# Designing a minibinder for a DUF1090 family protein

A lone tryptophan sits among the many charged side chains of this helical target, a DUF1090 family protein from Arsenophonus nasoniae. The binder has 63 residues and two helices. Every structure and outcome here is a model's prediction, plausible perhaps, but never measured.

Target: MKKLLLSFILSSMFTSNAIAEIQSCKEQKKDIESKLAIAKENKNIAAQNRLQLALHKVNIYCTEERQANRAKLNLNKKEQKVKDKEWDVEQAKHDLAEARLEGRQDKIRKKERKLKKNMLELENAKDELKNAKDDHKKLSNDLPY

Starting binder: QPGISPVRLRKMAIREAKKALGGIGDAASDALDDLIDALNDLDDALQELDDQLFLYYPFYNDF

Predicted complex (target, then binder):
Amino acid sequence: MKKLLLSFILSSMFTSNAIAEIQSCKEQKKDIESKLAIAKENKNIAAQNRLQLALHKVNIYCTEERQANRAKLNLNKKEQKVKDKEWDVEQAKHDLAEARLEGRQDKIRKKERKLKKNMLELENAKDELKNAKDDHKKLSNDLPY
Amino acid sequence: QPGISPVRLRKMAIREAKKALGGIGDAASDALDDLIDALNDLDDALQELDDQLFLYYPFYNDF
Repeated sequence: MKKLLLSFILSSMFTSNAIAEIQSCKEQKKDIESKLAIAKENKNIAAQNRLQLALHKVNIYCTEERQANRAKLNLNKKEQKVKDKEWDVEQAKHDLAEARLEGRQDKIRKKERKLKKNMLELENAKDELKNAKDDHKKLSNDLPY
Repeated sequence: QPGISPVRLRKMAIREAKKALGGIGDAASDALDDLIDALNDLDDALQELDDQLFLYYPFYNDF
């Protein structure tokens, strides 16, 4: 009960973020400037101060080389996540086979659900890897010669 | 540097620990399976949080 509720809540909170992208320095600046305009319109002085500081940090510290390196780090993360999910699927197949030899129908159904869940998670990880490859390609093209 | 992730290594260790407890009866084995599944779900949630912090905070891995 508690583990299913925790998994459900966390999964729904983060499902839309599976397609998040690494932003270029130009994209980060544009995003901060848009939020700053809203904070100014709303007369939100605290947000204005935070957003001015963020803009200053991007102007000083963000380089296209840094963003390309972050895209490569993210690509490496997603490659490892796919490998981990592939291992999870393989373990779920073994667990299902063991349950079938045991002949317990309740355990067989539980292991079938786990295998299906792990297979869906693997497909999501592969989609994330595809997006990470696209980000890496995009941000590597922005590097100066 | 190594080819195996800390996440996978931890999952392997938990599965080996369950094997070492063999012969504990069906009810205890089923409860341990449920606990292992809950721990793995928590680990997956923590990995997702780490991914969000990486994407949301551009300097996350610089500190």

Each round alters the parent sequence, the best design so far, and its changes carry forward only if it ranks higher.

## Round 1: R15->E

What happens when a charge in the binder's first helix is reversed? The design is less likely to bind, by the model. R15 lies against the target's W87, hydrogen-bonds to Q91 and forms a salt bridge with D95. With glutamate, the binder cannot be placed reliably, probably because a shorter, acidic side chain gives up that reach and repels D95.

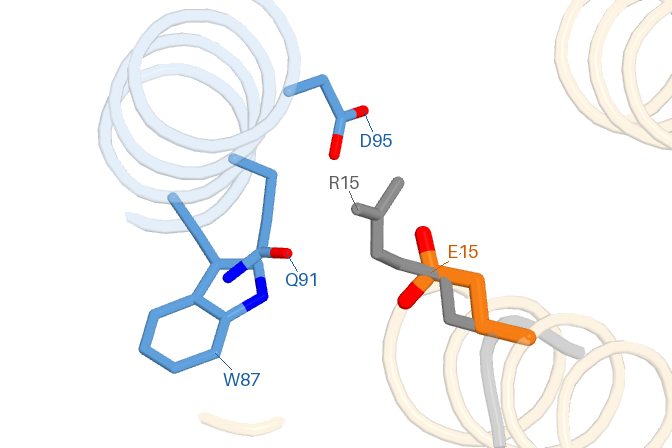
R15->E near the target's W87, Q91 and D95, with the old side chain gray, the new one orange and target residues blue. Only one of the repeated predictions is pictured each time, with dashes for its possible hydrogen bonds; the text follows the consensus of the predictions, so the two can differ.

## Round 2: F54->H

How does histidine compare with phenylalanine late in the second helix? The two rank about equally. The backbone hydrogen bond to the target's R70 survives, but the smaller, more polar ring loses contact with R70, L73 and N74. The binder shifts, and new salt bridges to the target's K107 and K110 may compensate.

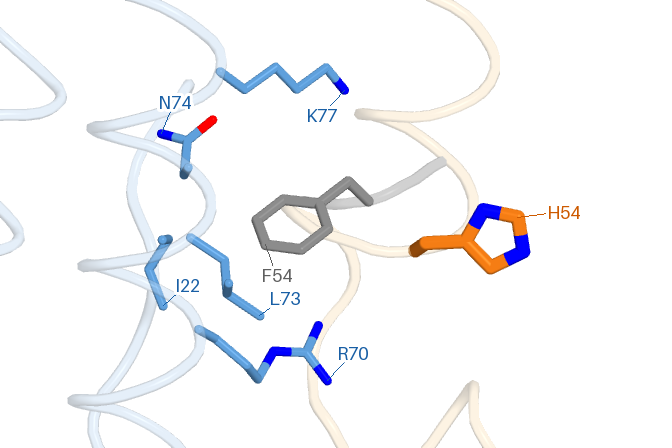
F54->H beside the target's R70, L73 and N74.

## Round 3: A38->E

What does an extra acid in the middle of the second helix do? Predicted binding holds steady. A38 has no lasting target contact, while E38 pairs with the target's K3. An exposed salt bridge may add little, since water serves both charges well.

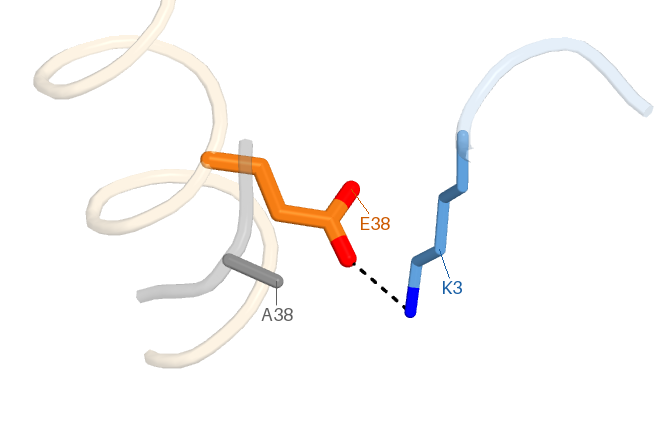
A38->E with the target's K3.

## Round 4: L42->P

And proline, one turn further along? It is predicted to diminish binding. L42 has no regular partner on the target, yet the variant has no dependable pose. Proline cannot donate a backbone hydrogen bond, so it probably disrupts the helix that presents the binder's acids.

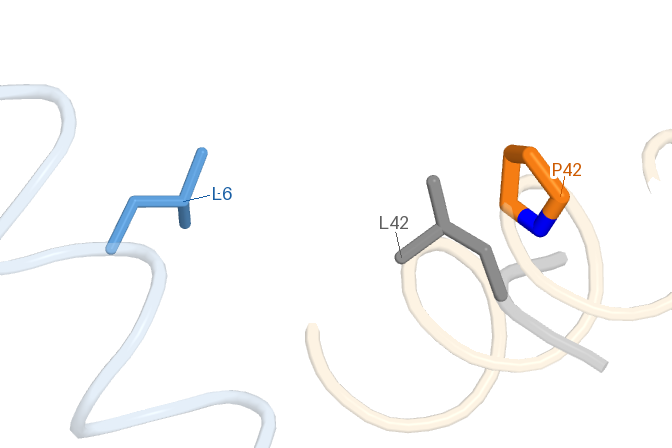
L42->P near the target's L6.

## Round 5: D33->E, D34->V and L55->R

What comes of three changes to the second helix? The rank is essentially unchanged. The longer E33 keeps its salt bridge to the target's K111 and adds K110, which V34 only grazes where D34 paired with it. R55 trades leucine's contact with the target's I22 for E21 and nears the like-charged K78. Gains and losses may cancel.

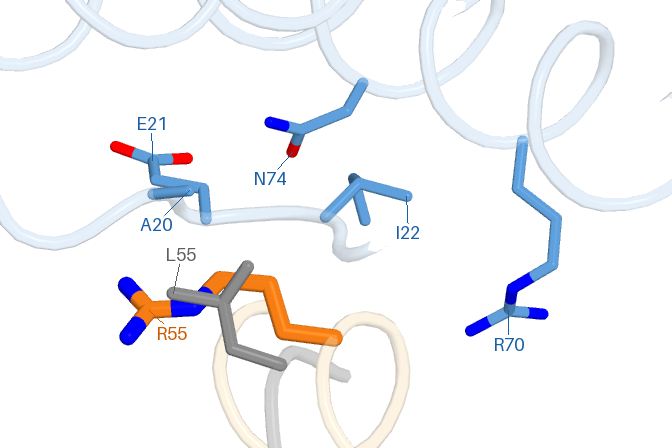
L55->R near the target's E21 and I22.

## Round 6: F59->V

How does a smaller hydrophobic residue fare in the binder's tail? It is predicted to boost binding, and V59 enters the parent sequence. F59 rests against the target's Y61 and R66, whereas valine just brushes A54 and V58. Shedding the ring may let the binder settle differently: the pose moves, and its D26 and D30 pair with the target's K107 and K110.

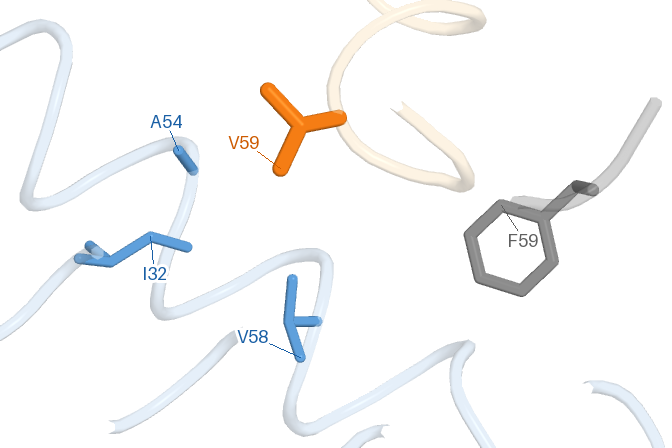
F59->V near the target's I32, A54 and V58, with the old binder laid onto the new pose.

## Round 7: D26->S

What if an acid early in the second helix becomes serine? The model has no real preference. D26 bridges to the target's R104 and K107, while S26 hardly reaches R104. As the pose shifts, the binder's D30 takes over R104, suggesting that neighboring acids can substitute for one another.

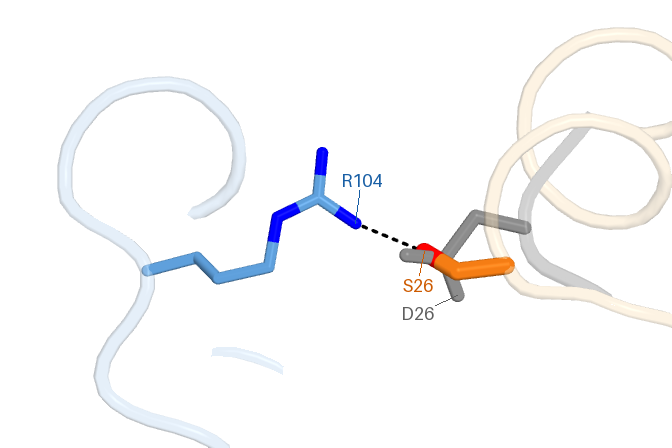
D26->S beside the target's R104, with the old binder laid onto the new pose.

## Round 8: K18->G

What does glycine do in place of a first-helix lysine? The result is a far poorer predicted binder. K18 sits near the target's K111, so removing it might seem to relieve repulsion, but the model no longer finds a convincing complex. That contact does not explain the loss; glycine's flexibility may destabilize the helix.

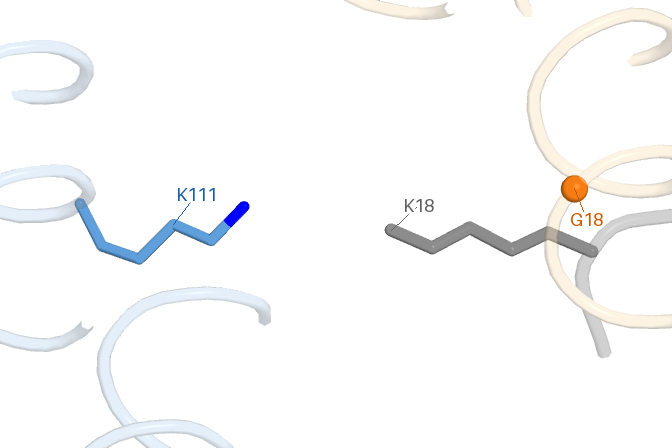
K18->G near the target's K111.

## Round 9: F54->Y

Does a hydroxyl on this second-helix ring matter? Hardly, by the model. F54 leans on the target's R70, and Y54 hydrogen-bonds to it through the backbone, which needs no hydroxyl. As with histidine, the exact ring seems unimportant.

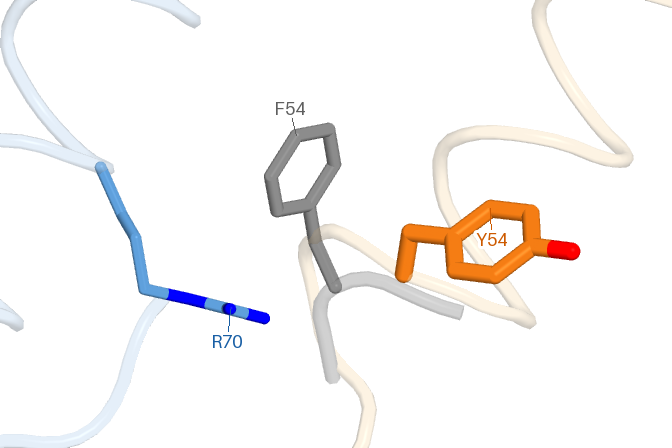
F54->Y beside the target's R70.

## Round 10: D26->R, N40->D and P58->D

How do two second-helix changes and one in the tail work together? The combination is computed to be favorable, and all three join the parent sequence. P58 touches the target's Q28, V58 and C62; D58 hydrogen-bonds to Q28 and Q67 and forms salt bridges with R66 and R70.

N40 only skims the target's D88, while D40 pairs with K114 despite that nearby acid. R26 gives up aspartate's bridges to R104 and K107 and lies against R104, like charge notwithstanding. The pose also moves, and no single change can be credited.

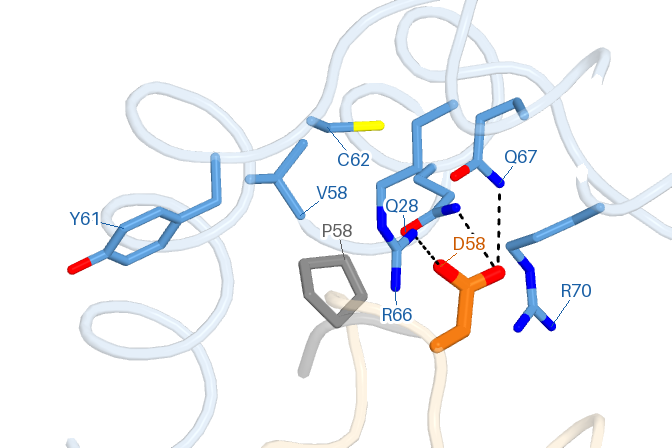
P58->D among the target's Q28, R66, Q67 and R70.

## Round 11: I14->R

What about arginine for a first-helix isoleucine? The design ranks higher, so the parent sequence takes R14. Neither residue steadily contacts the target, leaving no direct explanation. The effect may be indirect, as the binder's S5 regains contact with the target's Q80 and a hydrogen bond to D84.

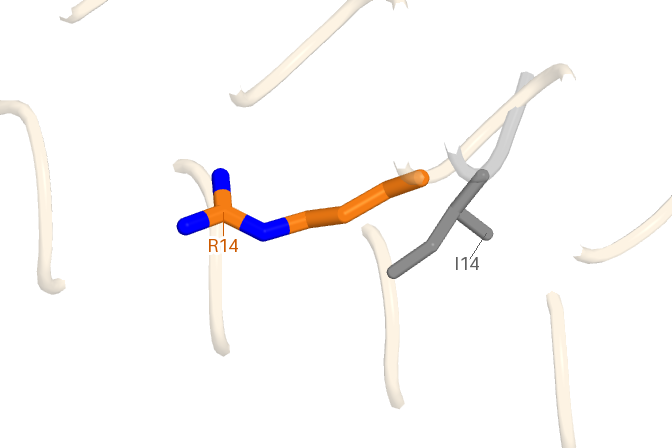
I14->R, with no target residue close enough to draw.

## Round 12: D44->Q

What follows from making this second-helix acid neutral? The design ranks lower. D44 forms a salt bridge with the target's K85, although D88 and E121 are close. Glutamine avoids that repulsion but offers K85 only a hydrogen bond, and the binder's D41 and E48 lose their bridges to K114 and K81. The charge may help hold this stretch in place.

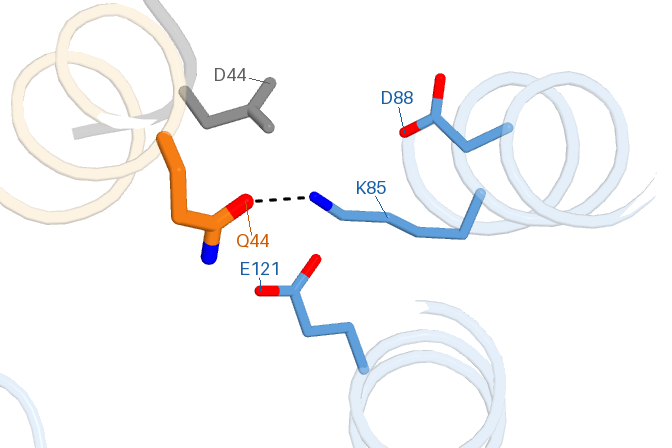
D44->Q with the target's K85, D88 and E121.

## Round 13: M12->I

How does a branched side chain compare with methionine in the first helix? They are about equally likely to bind, by the model. Both nestle against the target's W87, whose broad ring apparently accepts either hydrophobic shape.

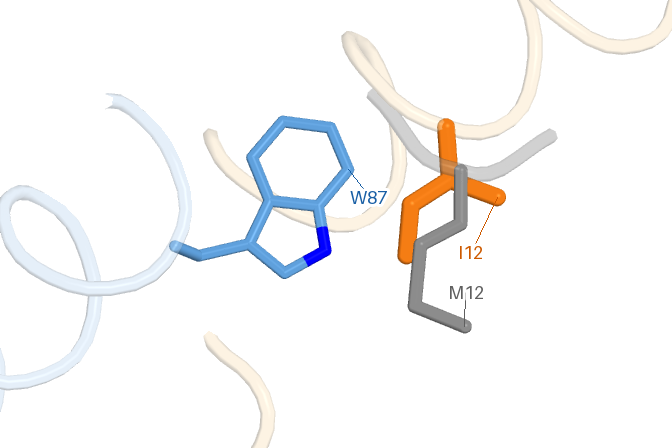
M12->I against the target's W87.

## Round 14: Y60->M

What if a tyrosine in the tail becomes methionine? The change is computed to be neutral. Y60 covers the target's I32, A54 and V58. M60 keeps I32 and meets Q28 instead, adding a backbone hydrogen bond, so a ring seems optional here.

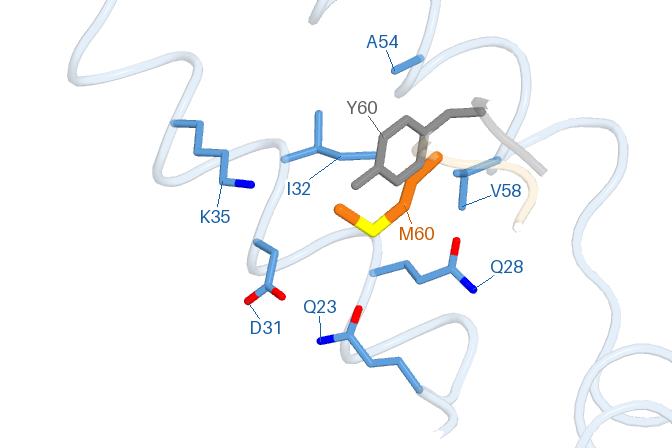
Y60->M near the target's Q28, I32, A54 and V58.

## Round 15: V59->Q

How does a polar residue do next door? It ranks level with the parent sequence. V59 by now sits against the target's K57, V58, Y61, C62 and R66, while Q59 makes only glancing contact with E21 and Q23. Valine's earlier advantage may therefore owe more to removing phenylalanine than to its own packing.

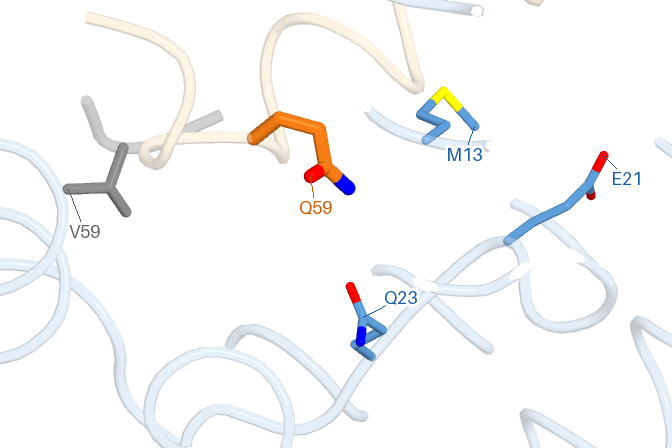
V59->Q near the target's E21 and Q23, with the old binder laid onto the new pose.

## Round 16: R26->I, D58->P and D62->N

What is the effect of removing three charges from the second helix and tail? Predicted binding stays much the same. I26 has only faint contact with the target's R104, where R26 rested. P58 loses aspartate's bonds to Q28, Q67 and R66, and neither residue at 62 holds a target contact. The binder's D33 gains a bridge to K111, which may compensate, but D58's network looks dispensable.

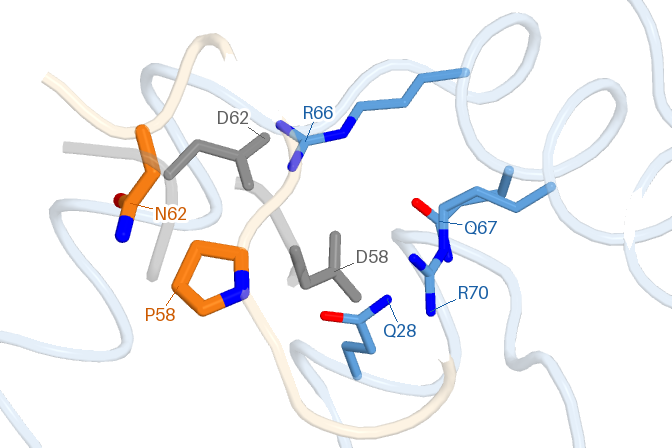
D58->P and D62->N with the target's Q28, R66, Q67 and R70.

## What this target wants

The best design comes from round 11 and carries I14->R, D26->R, N40->D, P58->D and F59->V. It is a far better predicted binder than the start, with a confidently modelled interface.

Final binder: QPGISPVRLRKMARREAKKALGGIGRAASDALDDLIDALDDLDDALQELDDQLFLYYDVYNDF

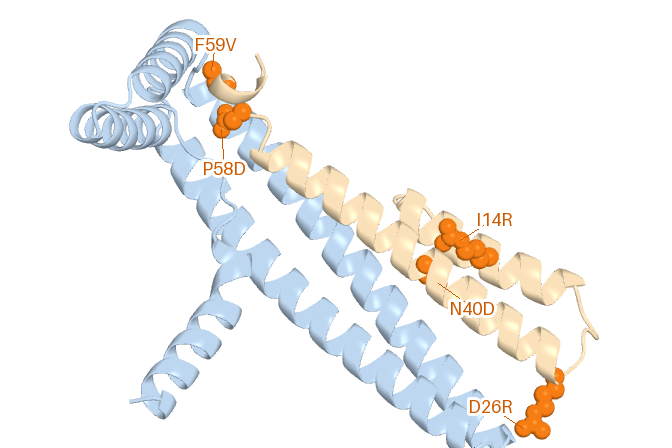
The final complex, with the target pale blue, the binder pale orange and side chains that differ from the start as orange spheres.

The predictions favor a first helix that surrounds the target's W87 with long side chains: basic R8, K11 and R15, which also pair with the target's D84, D88 and D95, and methionine or isoleucine at 12. Arginine is preferred to isoleucine at 14, for unclear reasons.

On the second helix, they favor acids facing the target's basic residues. D44 has direct support, while D30, D34, D41, E48, D50 and D51 also form modelled salt bridges. Position 26 appears tolerant, and 54 accepts several rings beside the target's R70. In the tail, 58 takes aspartate or proline, 59 valine or glutamine rather than phenylalanine, and 60 tyrosine or methionine.

The model argues against an acid at 15, losing the charge at 44, and helix-weakening residues such as glycine at 18 or proline at 42.